User: How can a binder cover a surface where oily side chains sit beside charged ones that are costly to pull out of water? The target is a carrier domain-containing protein from Bacillota, possibly just one domain of it, and the design is a 79-residue minibinder.

Target: MNIKKYEVYKMMANILNVEINQISKINYDDDFANYGMTSILAIKLVVMLEEKYNFEFHDSDLLFDKFNTFNKLFALLESY

Starting binder: PSREELVEALAEEILENPDSEEGRVLAKQAYKELLAEKKARREAGEEEEEETEEEIEEQFLARFKQVVIEALKKALENQ

This is the structural model for those sequences.
């Protein structure tokens, strides 16, 4: 699918309750857990992505380790 | 231990380890149900106060536990 990175940054900023420019500075290989993302908060991200882009993640792709960095997340989204 | 006590113990184990495939599926279901319920109330014209993130999280976890318990009960009934 075609993903605009800025839209994902907005979702992350909302979930973590921080300014979007703090999200845009995150190293793309850095674990989101280092910025306060928990397994529970990651469910909010999953649902926001599915609703925004009108798809459903496969069950195995719901594991946080599958998308806990921007590089993993964007690669995962490209596969849908 | 009673069936209810067993179900409760298993549910607590799942809630404490939410990063399993089964747990993630059930957590996603619970969150989507919560959002759908809030949307339905809004569309029915009910007044809603703005909720804190803490209050929303509490509602989510309560719904998650409910969904897990129902799934376990169904699994035990449909052997």
């Amino acid at each position: 699918m075609n993903i605009k990175k800025y839209e994902v940054y907005k979702m992350m900023a909302n979930i973590l309750n921080v300014e979007i420019n703090q999200i845009s500075k995150i190293n793309y290989d850095d674990d989101f857990a280092n910025y306060g993302m928990t397994s529970i908060l990651a469910i909010k991200l999953v649902v926001m992505l599915e609703e925004k882009y009108n798809f459903e993640f496969h069950d195995s792709d719901l594991l946080f380790d599958k998308f806990n960095t921007f590089n993993k997340l964007f690669a995962l989204l490209e596969s849908y | 231990p009673s069936r209810e006590e067993l179900v409760e113990a298993l549910a607590e184990e799942i809630l404490e380890n939410p990063d399993s495939e089964e747990g993630r599926v059930l957590a996603k279901q619970a969150y989507k149900e919560l959002l759908a319920e809030k949307k339905a109330r809004r569309e029915a014209g009910e007044e809603e106060e703005e909720e804190t993130e803490e209050e929303i999280e509490e509602q989510f976890l309560a719904r998650f536990k409910q969904v897990v318990i129902e799934a376990l009960k169904k699994a035990l009934e449909n052997q």

Reply: The binder meets that surface mainly with its second helix, helped by the preceding loop and the third helix. All structures and outcomes here are computed, and none has been measured.

User: Binder L35, in helix 2, only grazes target V47 and E51. Could L35→H give a tighter hold?

Reply: No, the predicted hold is looser. Histidine hydrogen-bonds to target E51, but binder F60 loses contact with target I43, which may outweigh the new bond. The starting design remains the current lead.

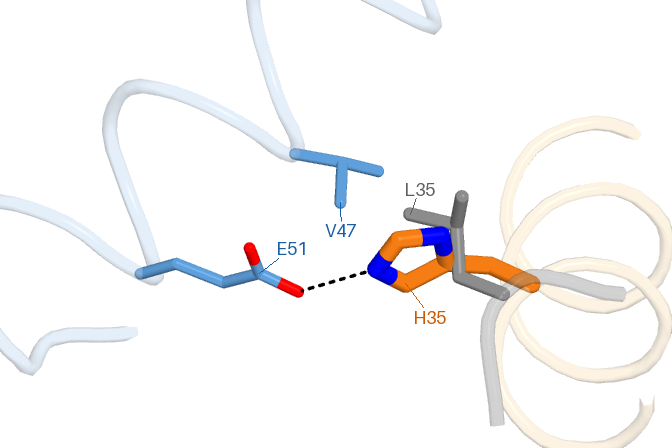
L35→H beside target V47 and E51, with the old side chain gray, the new one orange and target residues blue. Only one of the repeated predictions is pictured each time, with dashes for its possible hydrogen bonds; the discussion ignores those that don't recur across predictions.

User: In helix 2, binder A27 rests on target I43, while binder K32 touches target V47 and pairs with E56. Binder F64, in helix 3, has no steady contact. Briefly: A27→G, K32→R and F64→K together, and binding?

Reply: They improve predicted binding, and this mutant becomes the current lead. Arginine keeps target V47 and forms salt bridges with E50 and E51, glycine only brushes target I43, and the new lysine has no steady partner. No single change can take the credit.

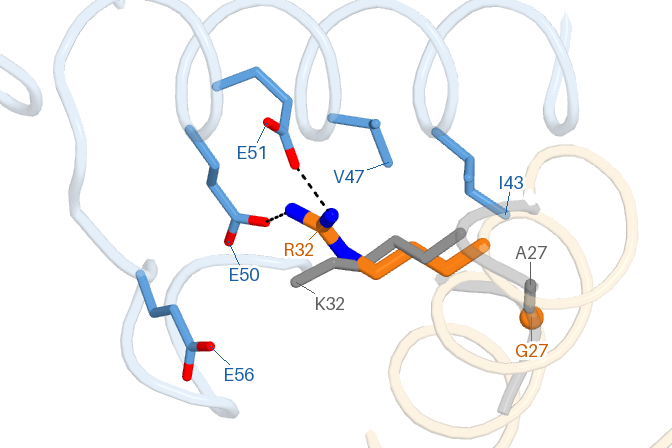
K32→R and A27→G with target I43, V47, E50, E51 and E56.

User: Binder R24, in helix 2, lies against target L62 and F64. Does binding get worse or better with R24→E?

Reply: Much worse, the predictions suggest, and no reliable bound arrangement emerges. A carboxylate probably fares badly among these nonpolar residues, where arginine at least offers a longer hydrocarbon stem.

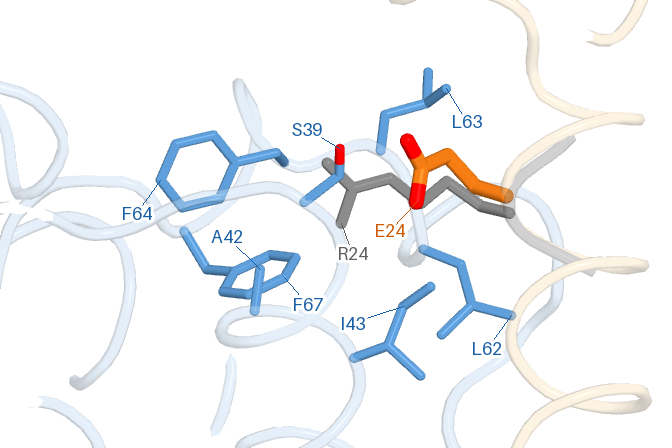
R24→E with target residues including I43, L62 and F64.

User: For that same arginine, indicate whether R24→M raises, lowers or preserves binding.

Reply: It raises predicted binding and joins the current lead. Methionine settles among target S39, A42, I43, L62, F64 and F67. A flexible, uncharged chain likely fills this mostly oily pocket without the cost of burying a charge.

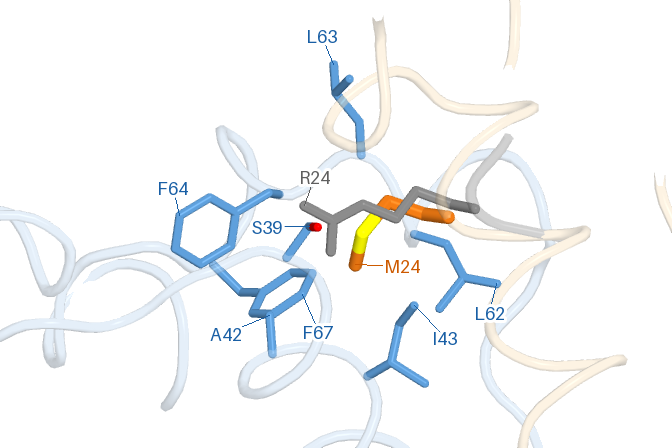
R24→M amid target S39, A42, I43, L62, F64 and F67.

User: Binder R32 touches target V47 and bridges to E50 and E51. In helix 3, binder E53 has no steady partner and binder F60 covers target I40 and I43. With R32→H, E53→K and F60→M, would binding get stronger?

Reply: No, it is expected to weaken sharply. Histidine keeps target V47 but loses both salt bridges, lysine reaches target L16 and L41, and methionine still covers both isoleucines. Altered charge or the missing phenyl ring could be responsible, but their effects cannot be separated.

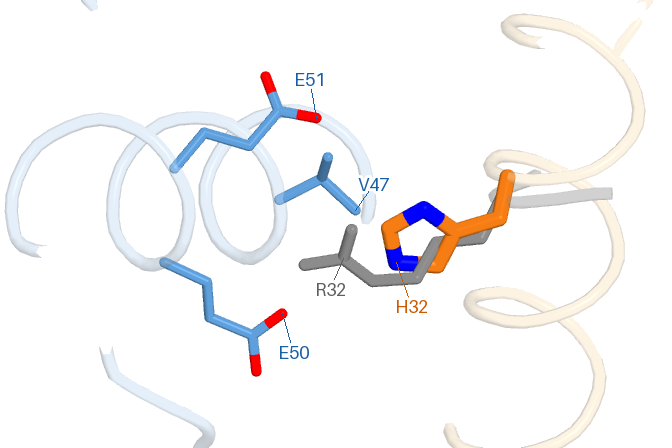
R32→H beside target V47, E50 and E51.

User: Binder P18, in the loop, touches target S39, binder E21 in helix 2 touches target D59, and binder R32 has its salt bridges. Should the combination P18→S, E21→T and R32→F be avoided?

Reply: Yes, computed binding drops steeply. The binder cannot be placed with confidence, so there are no contacts to show which change does the harm.

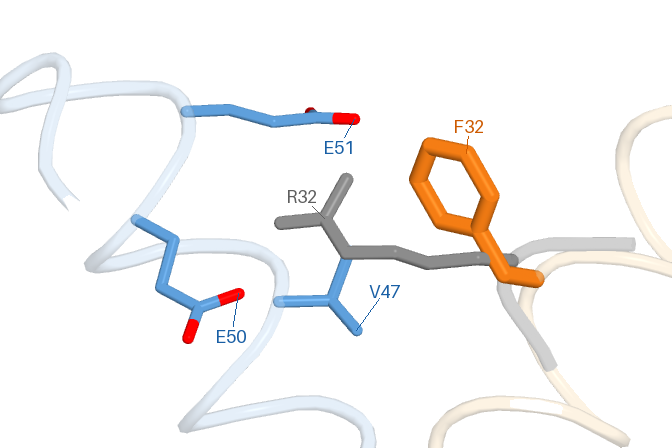
R32→F near target V47, E50 and E51.

User: Binder D19, in the loop, leans on target F64. Could D19→M tighten the hold?

Reply: Yes, the modelled hold is tighter, and the current lead takes this change. Methionine contacts target T38, S39 and F64, and its backbone hydrogen-bonds to that of F64. Although binder M24 gives up target F64, the longer nonpolar chain in the loop plausibly suits that ring better than aspartate does.

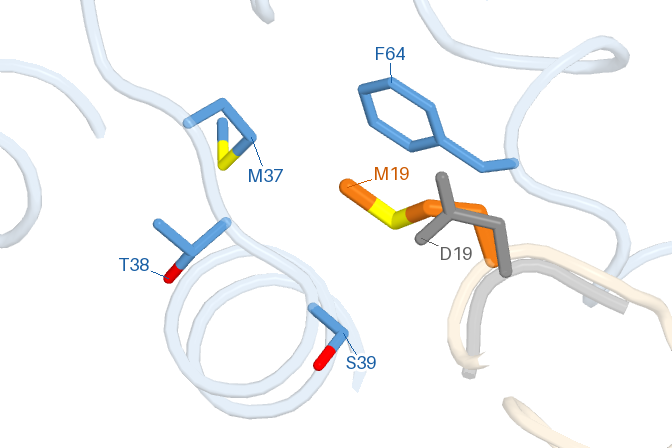
D19→M with target M37, T38, S39 and F64.

User: Binder M24 now sits among target A42, I43, L62 and F67. Briefly: M24→R and binding?

Reply: It severely impairs predicted binding, leaving no trustworthy placement. Earlier designs accommodate arginine here, but this reversal supports the idea that the pocket prefers an uncharged occupant.

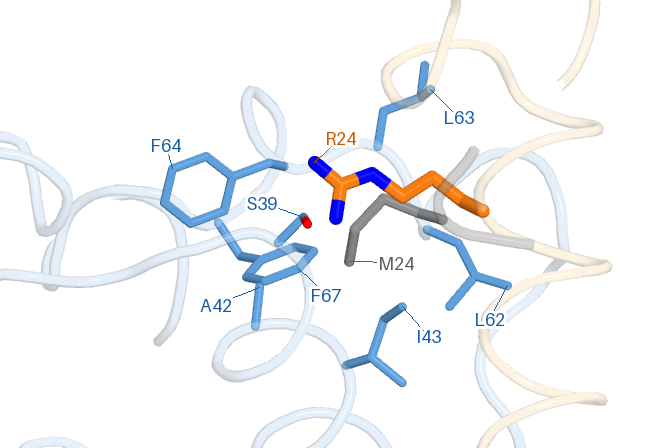
M24→R with target residues including A42, I43, L62 and F67.

User: Binder P18 still rests on target S39. Is binding worse or better with P18→A?

Reply: Most likely neither, by the predictions, so the current lead keeps proline. Alanine hardly reaches target S39, suggesting that the proline ring and its contact are dispensable.

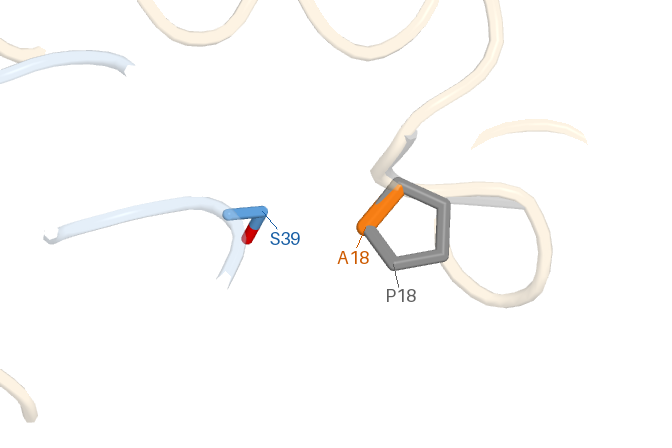
P18→A next to target S39.

User: Binder R32 lies on target V47 and pairs with E50 and E51. Does R32→K raise, lower or preserve binding?

Reply: It preserves predicted binding, and arginine stays. Lysine keeps target V47 without either salt bridge, so those bridges seem to contribute little.

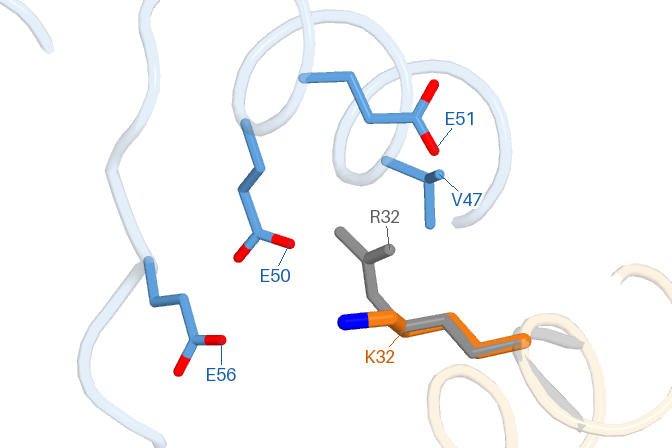
R32→K with target V47, E50, E51 and E56.

User: Binder E21 touches target D59 and S60, binder M24 fills the pocket, and binder R32 spans target V47, E50 and E51. If the binder carried E21→D, M24→L and R32→Q, would it bind more strongly?

Reply: No, modelled binding weakens greatly. Aspartate shifts to target L63, leucine still occupies the pocket, and glutamine only skims target V47 and E50. A filled pocket is apparently not enough, though the loss cannot be assigned to one change.

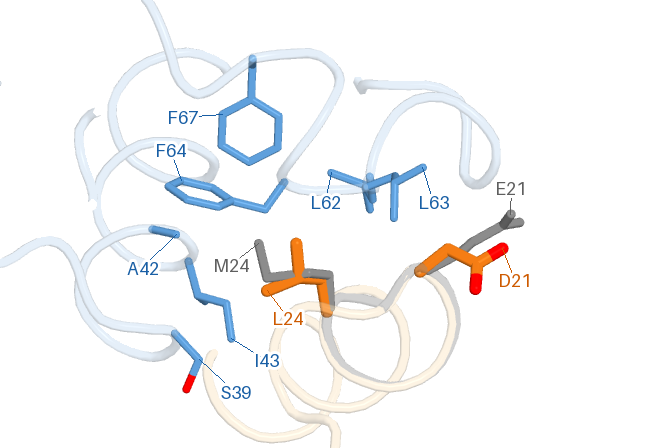
M24→L and E21→D with target S39, I43, L62, L63, F64 and F67.

User: Back at binder P18, against target S39, should P18→Q be avoided?

Reply: Yes, predicted binding falls a long way. Glutamine gains a hydrogen bond to target S39, so the contacts do not explain the loss. Since alanine is tolerated, a longer polar chain may fit this loop poorly.

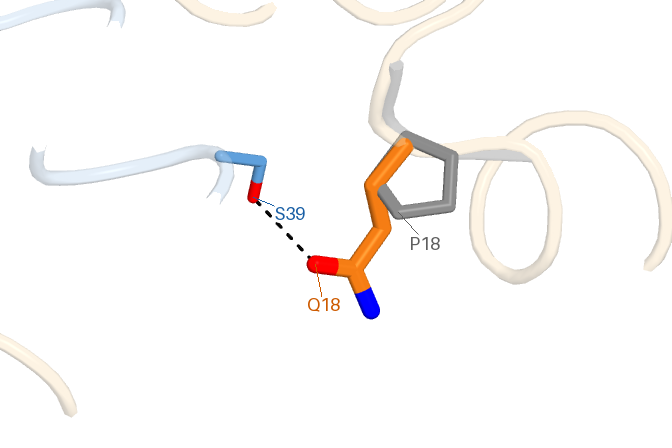
P18→Q next to target S39.

User: Binder G27 just brushes target I43. Could G27→H give a tighter hold?

Reply: No, a far looser one is predicted, with no dependable bound structure. Helix 2 probably passes too close to target I43 to leave room for a ring.

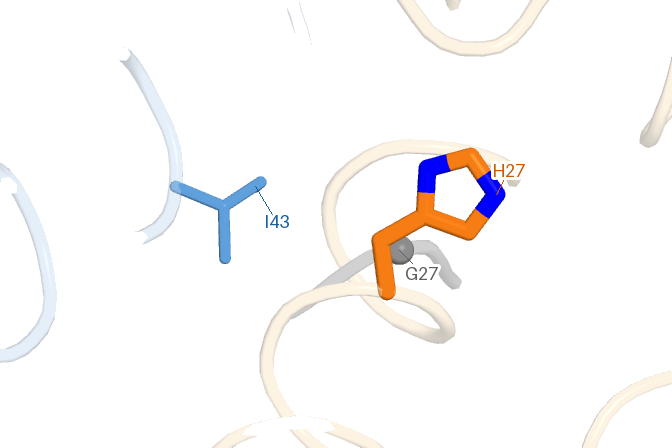
G27→H facing target I43.

User: Binder F60 covers target I40 and I43. Briefly: F60→D and binding?

Reply: It badly impairs computed binding, and the binder's position becomes uncertain. Aspartate likely removes a hydrophobic cover and sets a charge against two side chains that cannot compensate for it.

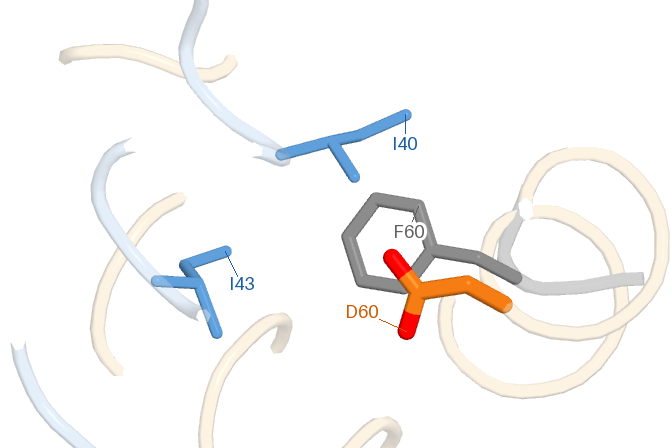
F60→D beside target I40 and I43.

User: Binder E13, in helix 1, has no lasting contact with the target. Does E13→Y make binding worse or better?

Reply: Most likely neither, as modelled, and it is not kept. Tyrosine finds no partner either, presumably being too far from the interface.

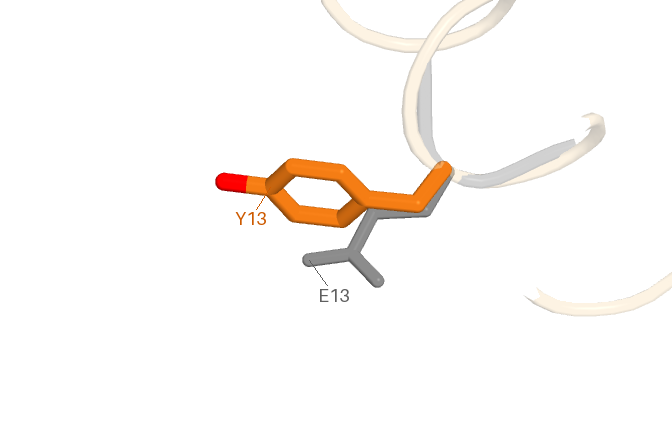
E13→Y, with no target residue near enough to draw.

User: Binder E21 lies along target D59 and S60. Indicate whether E21→D alone raises, lowers or preserves binding.

Reply: It lowers predicted binding. Aspartate leaves both residues for target L63. The charge is unchanged, so the shorter reach is the likely cause.

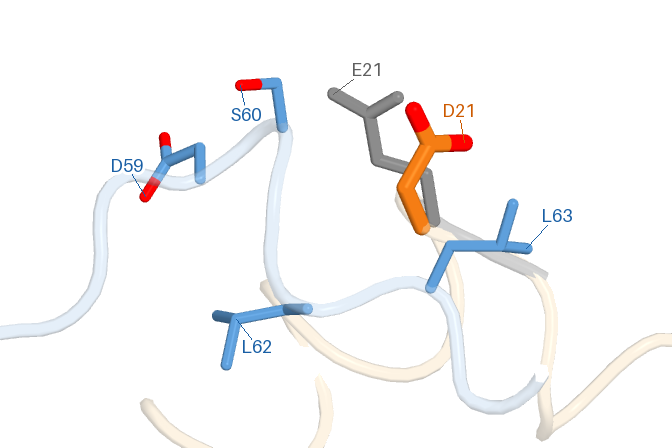
E21→D with target D59, S60, L62 and L63.

User: Binder K28, in helix 2, lies across target I43 and L62 and forms a salt bridge with E50. Binder R32 meets target V47, E50 and E51, and binder L35 grazes V47. Would K28→Y, R32→Y and L35→I strengthen binding?

Reply: No, it is predicted to become much weaker. Both tyrosines hydrogen-bond to target E50 in place of the salt bridges, and isoleucine still only grazes target V47. Binder M19 also loses its backbone bond to target F64. Removing both positive charges beside an acidic patch may hurt, as may the added bulk.

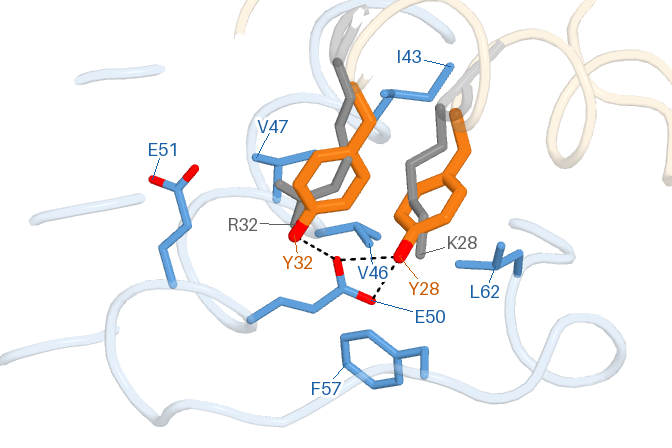
K28→Y and R32→Y with target V46, V47, E50, E51 and L62.

User: Given those same contacts of binder K28, should K28→V be avoided?

Reply: Yes, expected binding drops. Valine touches target I43, V46 and L62 but cannot pair with E50, and the backbone bond from binder M19 again disappears. Lysine probably suits this spot by supplying both a hydrocarbon stem and a charged tip.

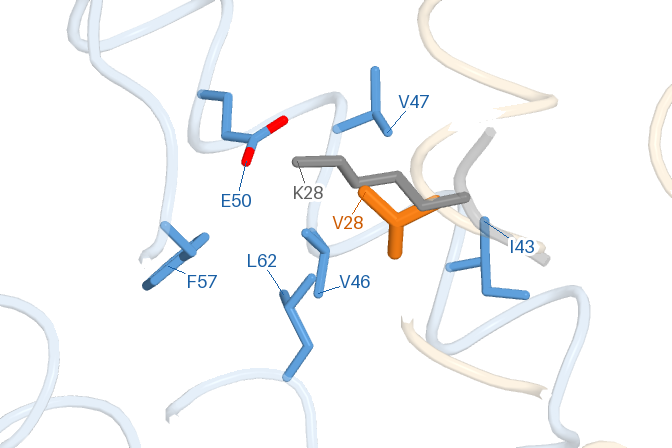
K28→V with target I43, V46, E50 and L62.

User: Binder E77, in helix 3, makes no steady target contact. Could E77→A tighten the hold?

Reply: No, the predicted hold stays similar, and the current lead is unchanged. Alanine does not engage the target either, which likely explains the indifference.

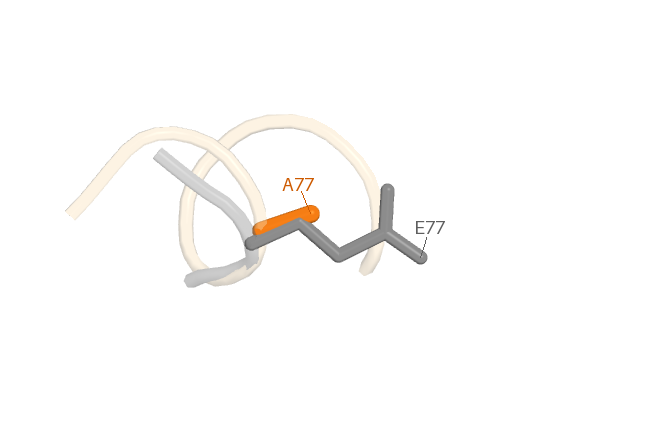
E77→A, with no target residue close enough to show.

User: Which design comes out best overall?

Reply: The one carrying D19→M, R24→M, A27→G, K32→R and F64→K. It is predicted to bind far better than the starting design, and its interface is modelled with confidence.

Its sequence: PSREELVEALAEEILENPMSEEGMVLGKQAYRELLAEKKARREAGEEEEEETEEEIEEQFLARKKQVVIEALKKALENQ

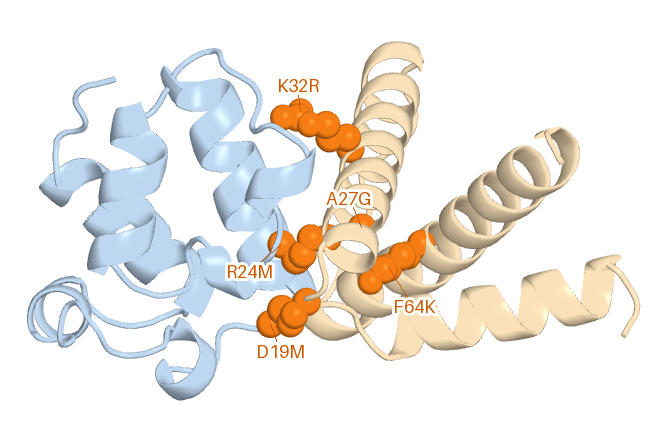
The whole final complex, with the target pale blue, the binder pale orange and side chains that differ from the start as orange spheres.

User: What does this target want from a binder?

Reply: The predictions favor nonpolar cover for its oily center. The clearest gains come from methionine at binder position 24, among target A42, I43, L62 and F67, and at binder position 19, against target F64. Binder F60 covers target I40 and I43. Binder Y31 lies on target I43, K44 and V47, though no mutant tests it.

Around that center, they favor lysine at binder position 28, paired with target E50, and glutamate over aspartate at binder position 21. Elsewhere on the binder, position 32 accepts arginine or lysine, position 18 accepts proline or alanine, and position 27 appears to need a small residue.

They disfavor charge at binder position 24, aspartate at 60, bulk at 27, glutamine at 18 and histidine at 35. Those last two each add a hydrogen bond yet lower predicted binding, so a new polar contact alone is a poor reason to keep a change.